# Side-chain replacements in a minibinder for 6-carboxy-5,6,7,8-tetrahydropterin synthase

The target was bacterial 6-carboxy-5,6,7,8-tetrahydropterin synthase.

Target sequence: MSKPTWHLTVRSEFCAAHALRHYKGKCERLHGHNYGIKIIVGGHELTSDTELLIDFTELKAILKDVLEPLDHRYLNNIPPFDQINPSAENLARYIWQNVKKRLPPNVYMVQATVAERNVQSATYME

Starting binder: NNEEEKEEAVKLIEVMIKVLKDLLEEGMKPIDKAFVIRVYKVLKERLEEFPEIAEEHADEVRELLELIAEALRELAAQ

Computed backbone of the complex, before any changes:
């Protein structure tokens, strides 16, 4: 039998404006999105006292900290989106990478999903 | 679809109010002029496409228009 694995999921949201560069040969018109965010983290060991992989409150706070610089902003002016398009794909990668940096050693990233009004989404995983 | 585009237009108004407030607080720079004009043009286009926004979100539309005007006045005074 493989070792036990837990996946923990938290969701959040933020809103922002962007314009994709080179969209149909030109810069896309400015528009706003309300973004739905989902992250999944994993691990193999629970704490001996509380039997948690990671406290959901801690995980939610990590996600909030990653999203705060993006919320109610024009994304095209915020690094790295001043250099790359603020597409759902690039946002998903950005969130995945920045949450990863903040996780404790016993917890790993599984995926990050960016949804535009819950009708279309991009998921990043490594 | 039209409902999705209308929701995006309303969200754009909400976000741009915050963006322009922050820019005004920091102090408008000459490079910001093109951006402010672009925001105004897109707002006009969205209100033509979805005239009901002007009634349904009147306070937000008025606030954004006021912020745009203030931003352009500050830039002109430089």
């Amino acid at each position: 039998m493989s070792k036990p694995t837990w996946h923990l999921t938290v969701r959040s949201e933020f809103c922002a404006a962007h314009a994709l560069r080179h969209y149909k040969g030109k810069c896309e018109r400015l528009h706003g999105h309300n973004y739905g965010i989902k992250i999944i983290v994993g691990g193999h060991e629970l704490t001996s006292d509380t039997e948690l992989l990671i406290d959901f409150t801690e995980l939610k706070a990590i996600l909030k900290d990653v999203l705060e610089p993006l919320d109610h902003r024009y994304l095209n002016n915020i690094p790295p989106f001043d250099q790359i398009n603020p597409s759902a794909e690039n946002l998903a990668r950005y969130i995945w990478q920045n949450v990863k940096k903040r996780l404790p050693p016993n917890v790993y990233m599984v995926q990050a999903t960016v949804a535009e009004r819950n009708v279309q989404s991009a998921t990043y995983m490594e | 679809n039209n409902e999705e585009e209308k929701e995006e237009a309303v969200k754009l108004i909400e976000v741009m109010i915050k963006v322009l407030k922050d820019l005004l607080e920091e102090g408008m720079k000459p490079i910001d002029k093109a951006f402010v004009i672009r925001v105004y043009k897109v707002l006009k286009e969205r209100l033509e496409e979805f005239p009901e926004i002007a009634e349904e979100h009147a306070d937000e539309v008025r606030e954004l228009l006021e912020l745009i005007a203030e931003a352009l006045r500050e830039l002109a005074a430089q």

All structures and binding changes described here were computed predictions, not measurements.

## Glu4Asp/Glu8Leu

The Glu4Asp/Glu8Leu variant showed far weaker predicted binding than the starting design, which served as the template. In the binder's first helix, Glu4 had only grazed target Arg117 and Val119, while Glu8 had formed a salt bridge with Arg117. Leucine cannot pair with that charge, a plausible cost, but the variant had no reliable pose and neither replacement was tested alone.

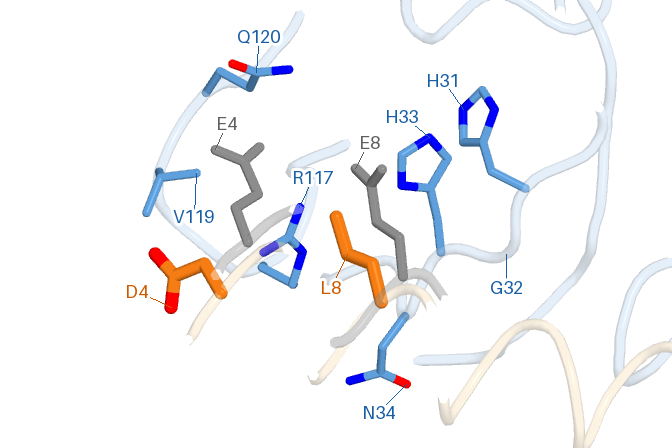
Glu4Asp/Glu8Leu laid onto the template's pose near target Arg117 and Val119, with old side chains gray, new ones orange and target residues blue. Each close-up shows one of several predicted models, with close polar atoms joined by dashes; the text goes by what most predictions agree on, which may be fewer bonds.

## Val15Glu

Once Val15Glu was in the sequence, predicted affinity fell steeply. Binder Val15, on the first helix, had nestled against target Cys15, Ala16, Ala17 and His72. No dependable complex emerged, probably because a carboxylate is costly to strip of water and bury in such a snug site.

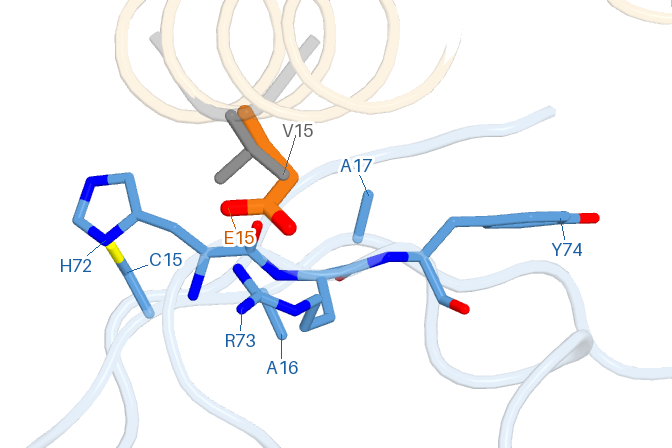
Val15Glu overlaid on the template's pose beside target Cys15, Ala16, Ala17 and His72.

## Lys18Gln/Arg38Glu

The modelled grip of the Lys18Gln/Arg38Glu variant stayed about the same, and the template was kept. Binder Gln18 still touched target His72, without lysine's positive charge near target Arg73. On the binder's second helix, Glu38 kept contact with target Leu30 but lost arginine's hydrogen bond to the backbone of target Glu28. Binder Val19 also reached target Tyr74, so gains and losses may have cancelled.

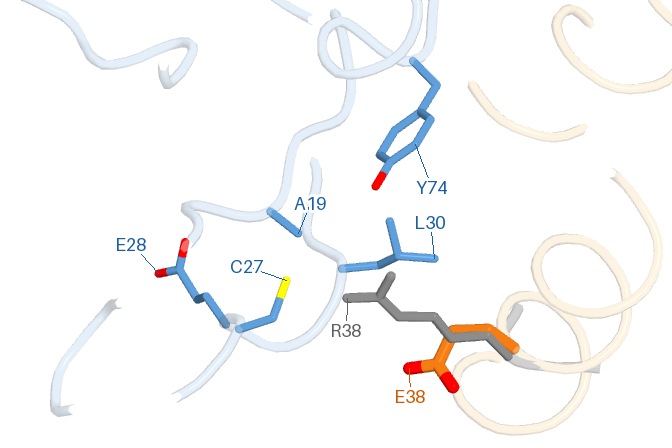
Arg38Glu with target Glu28, Leu30 and Tyr74.

## Val15Met/Lys18Gln

For Val15Met/Lys18Gln, the computed verdict was strongly destabilizing for binding. The variant could not be placed reliably. Methionine is hydrophobic like valine but longer, and may have crowded the target strand at Cys15 to Ala17. The glutamine had been tolerated in another pairing, which cast suspicion on binder position 15 without proving it responsible.

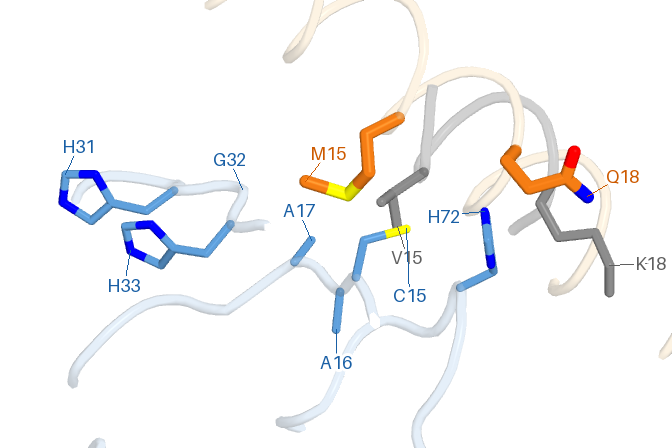
Val15Met/Lys18Gln with target Cys15, Ala16, Ala17 and His72.

## Glu14Ala/Lys18Asp

The Glu14Ala/Lys18Asp variant showed greatly reduced predicted binding. Both first-helix residues had met target His72, Glu14 through a hydrogen bond and Lys18 through packing. Alanine cannot make that bond and aspartate has less reach than lysine, though no trustworthy pose was available to show which mattered.

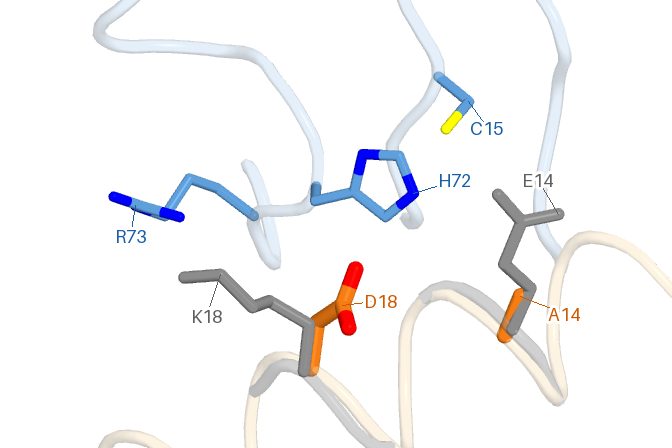
Glu14Ala/Lys18Asp laid onto the template's pose near target Cys15, His72 and Arg73.

## Glu14Met

With Glu14Met in place, expected affinity was much lower. Methionine offered similar length but no carboxylate to hydrogen-bond with target His72, and the binder's placement became uncertain. This single replacement suggested that the template depended on a polar group there.

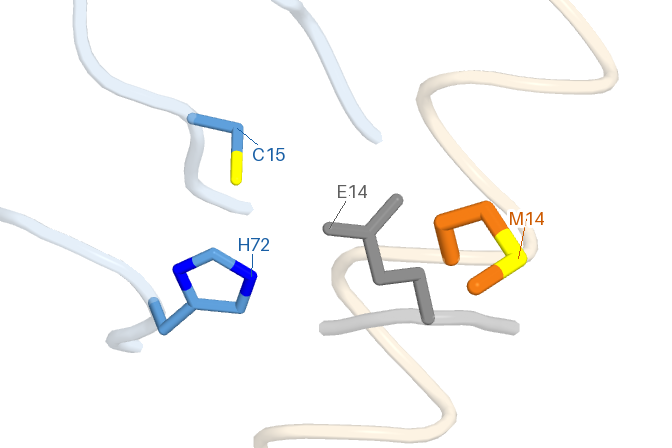
Glu14Met overlaid on the template's pose beside target Cys15 and His72.

## Glu8Val

The predicted grip of the Glu8Val variant loosened sharply. Binder Glu8 had both lain against target Arg117 and paired with its charge, whereas the variant found no convincing pose. Valine is short, nonpolar and less comfortable in a helix, any of which could have contributed.

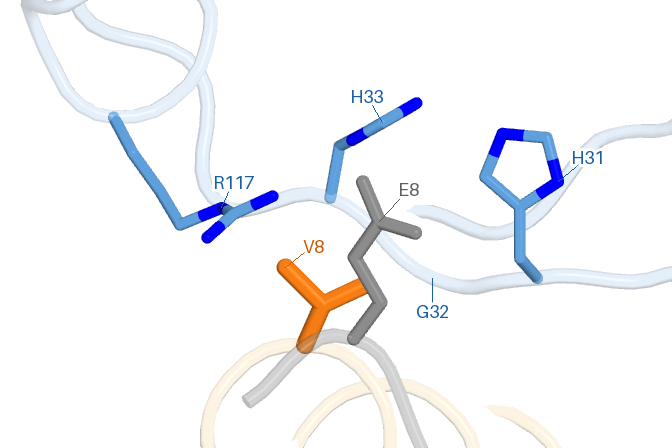
Glu8Val laid onto the template's pose near target His33 and Arg117.

## Lys18Gln/Arg46Lys

Lys18Gln/Arg46Lys was predicted to be strongly destabilizing for binding. Binder Lys18 had touched target His72, and second-helix Arg46 had rested against target Arg29 despite their like charges. Both replacements were chemically mild, and with no reliable new pose, the contacts did not explain so large a loss.

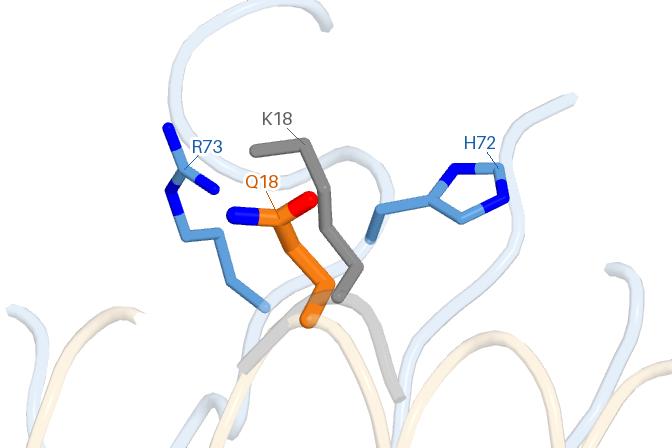
Lys18Gln beside target His72 and Arg73.

## Glu8Gln/Arg46Asp

The Glu8Gln/Arg46Asp variant showed essentially unchanged predicted binding and was not carried forward. Binder Gln8 gave up the salt bridge to target Arg117 and only brushed that area. Binder Asp46 gained a bridge to target Arg29, while binder Glu49 lost its own. Either the new pairing compensated, or glutamine's similar shape and polarity sufficed at position 8.

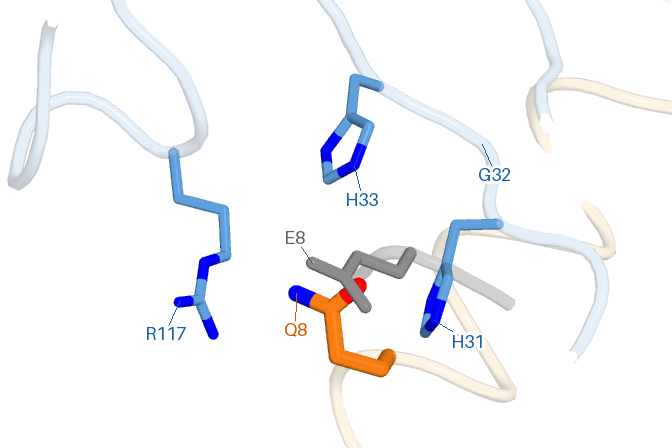
Glu8Gln with target His31, Gly32, His33 and Arg117.

## Val19Phe

Once Val19Phe was introduced, computed affinity dropped a long way. Val19, on the binder's first helix, had sat against target Arg73. An aromatic ring may have been too bulky beside that loop, although there was no dependable structure to confirm a clash.

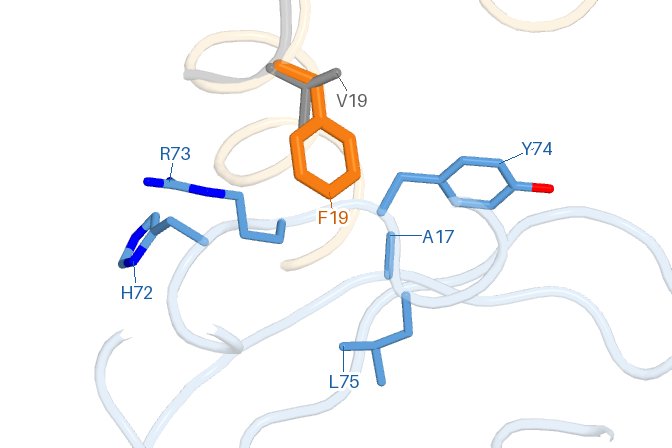
Val19Phe overlaid on the template's pose near target His72, Arg73 and Tyr74.

## Arg38His

The modelled grip of the Arg38His variant loosened greatly, leaving its pose uncertain. Binder Arg38 had hydrogen-bonded to the backbone of target Glu28 and leaned on target Leu30. The earlier Glu38 variant had tolerated losing that bond, so perhaps histidine's rigid ring fitted less well than a flexible chain.

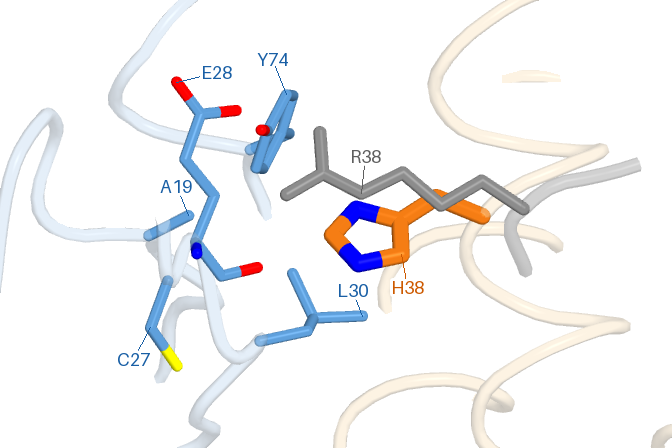
Arg38His beside target Glu28 and Leu30.

## Glu8Arg/Glu45Asp

For Glu8Arg/Glu45Asp, the verdict was a large predicted loss of binding. Binder Glu8 and second-helix Glu45 had formed salt bridges with target Arg117 and Arg29, respectively. Reversing one charge and shortening the other side chain could have spoiled both, but no credible pose separated the effects.

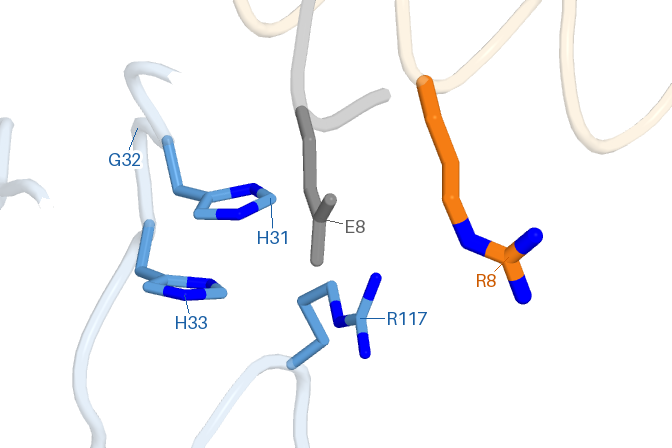
Glu8Arg near target His33 and Arg117.

## Lys11His

The Lys11His variant showed reduced predicted binding. On the binder's first helix, Lys11 had reached target Cys15, whereas His11 merely skimmed target Gly32 and Asn34. The salt bridge between binder Glu45 and target Arg29 also vanished, suggesting that the shorter side chain altered how the binder sat.

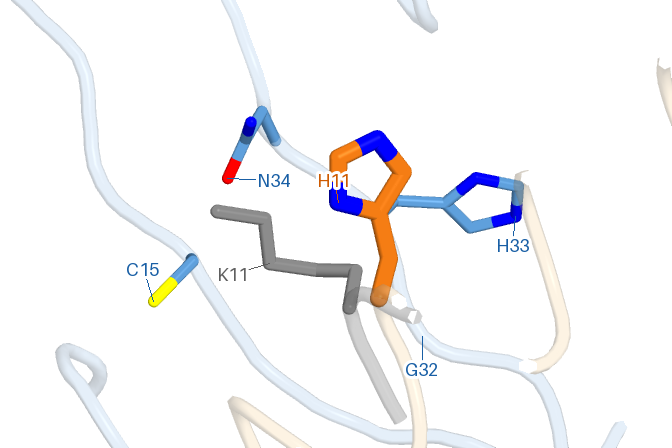
Lys11His with target Cys15, Gly32 and Asn34.

## Glu14Ile/Arg46Met

With Glu14Ile/Arg46Met in the sequence, predicted affinity was far lower, and the binding mode was unresolved. Methionine removed a positive charge near target Arg29, but isoleucine could not hydrogen-bond to target His72. The result echoed Glu14Met, although either replacement might have contributed.

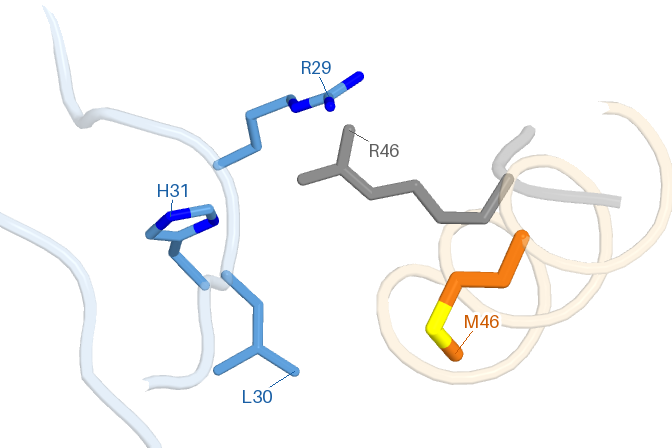
Arg46Met beside target Arg29, Leu30 and His31.

## Asp22Arg

The predicted grip of the Asp22Arg variant tightened greatly, and it became the template. Asp22, late in the binder's first helix, had formed a salt bridge with target Arg73. Arginine instead bridged to target Glu68, hydrogen-bonded to the backbone of target Glu68 and Asp71, and lay against target His72 and Arg73. Its long reach and hydrogen-bond donors apparently outweighed both the lost pairing and the like charge of Arg73 nearby.

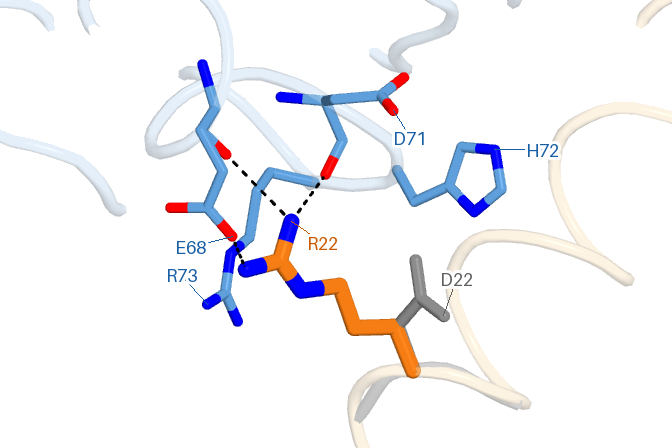
Asp22Arg, with the old binder laid onto the new pose, near target Glu68, Asp71, His72 and Arg73.

## Leu12Phe/Arg46Lys

Leu12Phe/Arg46Lys was computed to be stabilizing for binding, and both replacements joined Arg22 in the template. First-helix Leu12 had touched target Leu30 and His31, while Phe12 touched only Leu30, against which binder Met16 and Arg38 now also settled. Binder Lys46 made no lasting contact, whereas arginine had held its charge near target Arg29. Better hydrophobic packing, less repulsion or both could explain the gain.

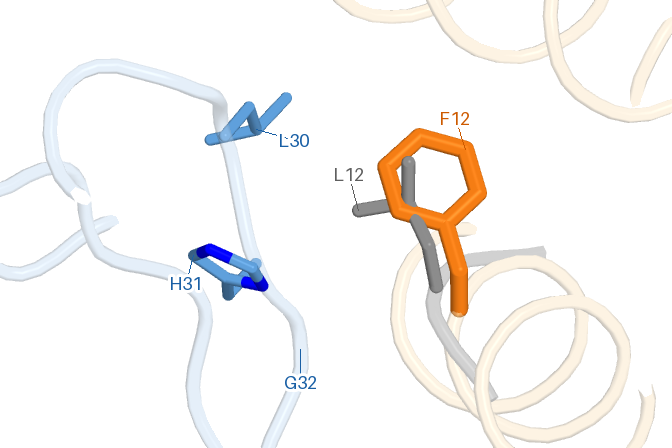
Leu12Phe with target Leu30, His31 and Gly32.

## Arg22Ser

The Arg22Ser variant showed much weaker predicted binding than the updated template. Binder Ser22 touched target His72 and hydrogen-bonded to target Arg73, but the links to target Glu68 and Asp71 were gone. Binder Val15 also lost touch with target Ala16. Like aspartate, serine seemed too short to do arginine's job.

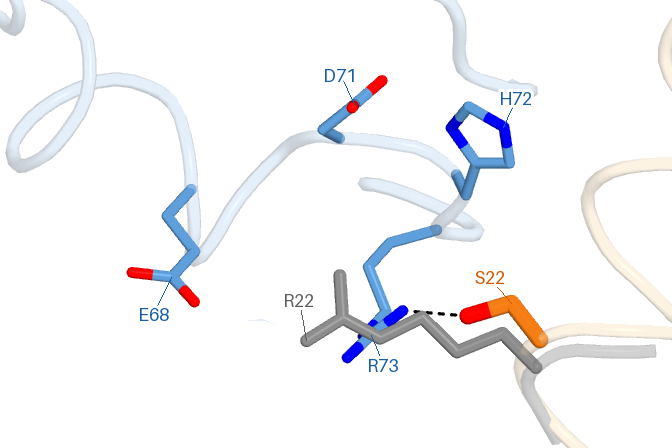
Arg22Ser with target Glu68, Asp71, His72 and Arg73.

## Lys18Ser/Phe35Val

Once Lys18Ser/Phe35Val was in place, expected affinity fell sharply. Phe35, on the binder's second helix, had spanned target Ala17, Leu30 and Tyr74, but valine reached only Tyr74. Binder Ser18 gained a hydrogen bond to target His72 and lost target Cys15, which binder Val15 picked up.

Elsewhere, binder Phe12 parted from target Leu30, binder Ile31 from target Asn77, and binder Arg22 from the backbone of target Glu68. Shrinking both side chains together appeared to unsettle much of the interface.

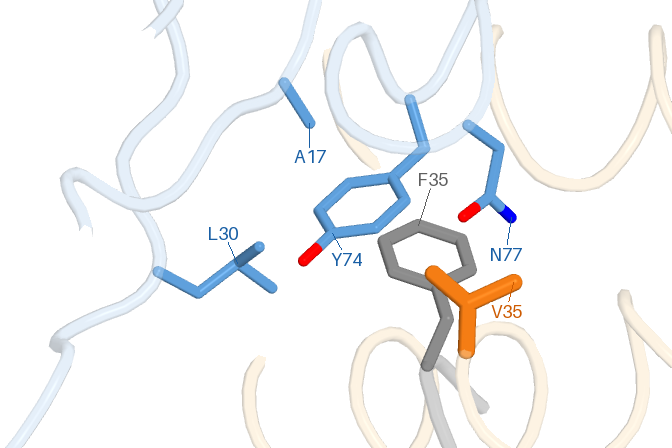
Phe35Val with target Ala17, Leu30, Tyr74 and Asn77.

## Phe12Leu/Ile31Asp

The modelled grip of the Phe12Leu/Ile31Asp variant loosened severely. Binder Leu12 again touched target Leu30 and His31, but second-helix Asp31 lost isoleucine's contact with target Asn77. Binder Val15 replaced Met16 against target Ala17, and a new salt bridge from binder Arg38 to target Glu28 did not rescue the variant. Since leucine had served in earlier templates, Asp31 was the likelier cause, though it was not tested alone.

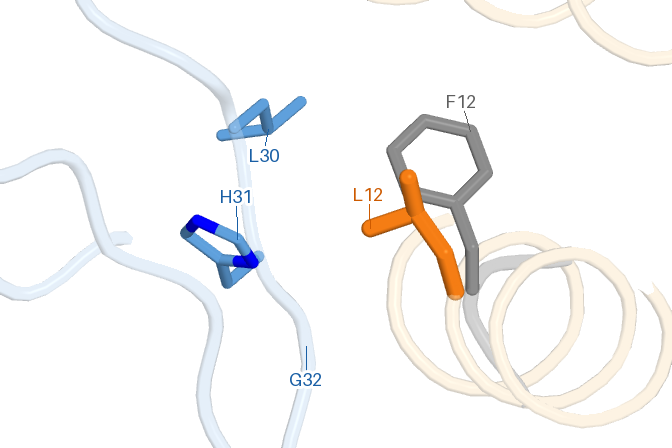
Phe12Leu with target Leu30, His31 and Gly32.

## Asp22Arg with Leu12Phe/Arg46Lys

The best design overall carried Leu12Phe/Asp22Arg/Arg46Lys. It had a confidently modelled interface and far stronger predicted binding than the start.

Final binder: NNEEEKEEAVKFIEVMIKVLKRLLEEGMKPIDKAFVIRVYKVLKEKLEEFPEIAEEHADEVRELLELIAEALRELAAQ

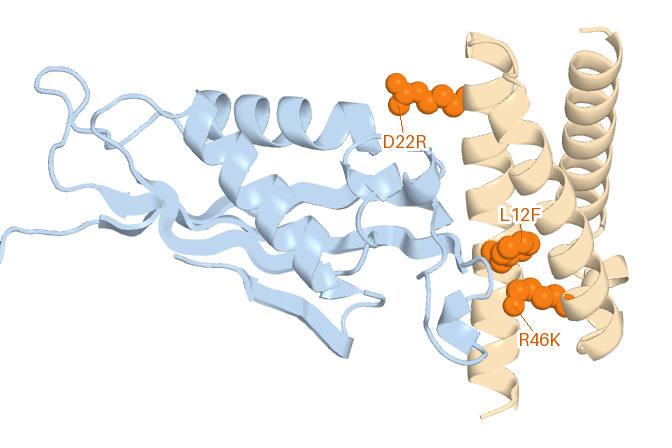
The whole final complex, with the target pale blue, the binder pale orange and Leu12Phe/Asp22Arg/Arg46Lys as orange spheres.

## What the target wanted from a binder

The predictions most clearly favored arginine at binder position 22, long enough to reach target Glu68 and the backbone of Asp71. They also favored hydrophobic cover around target Ala17, Leu30 and Tyr74, supplied by binder Phe12, Met16 and Phe35, with Ile31 against target Asn77. That evidence came from contacts and paired replacements, so individual contributions remained uncertain.

On the starting template, the predictions preferred compact valines at binder positions 15 and 19, a hydrogen-bonding glutamate at 14, and lysine over histidine at 11. Glutamate at binder position 8 suited target Arg117, and arginine at 38 suited target Glu28 and Leu30, though Gln8 and Glu38 were each tolerated in a pair. Binder Lys46 appeared in both a gain and a large loss, so its own value was unsettled.

The changes to avoid, by these predictions, were added charge or bulk at binder position 15, an aromatic ring at 19, nonpolar residues at 8 or 14, histidine at 38, and a short side chain at 22.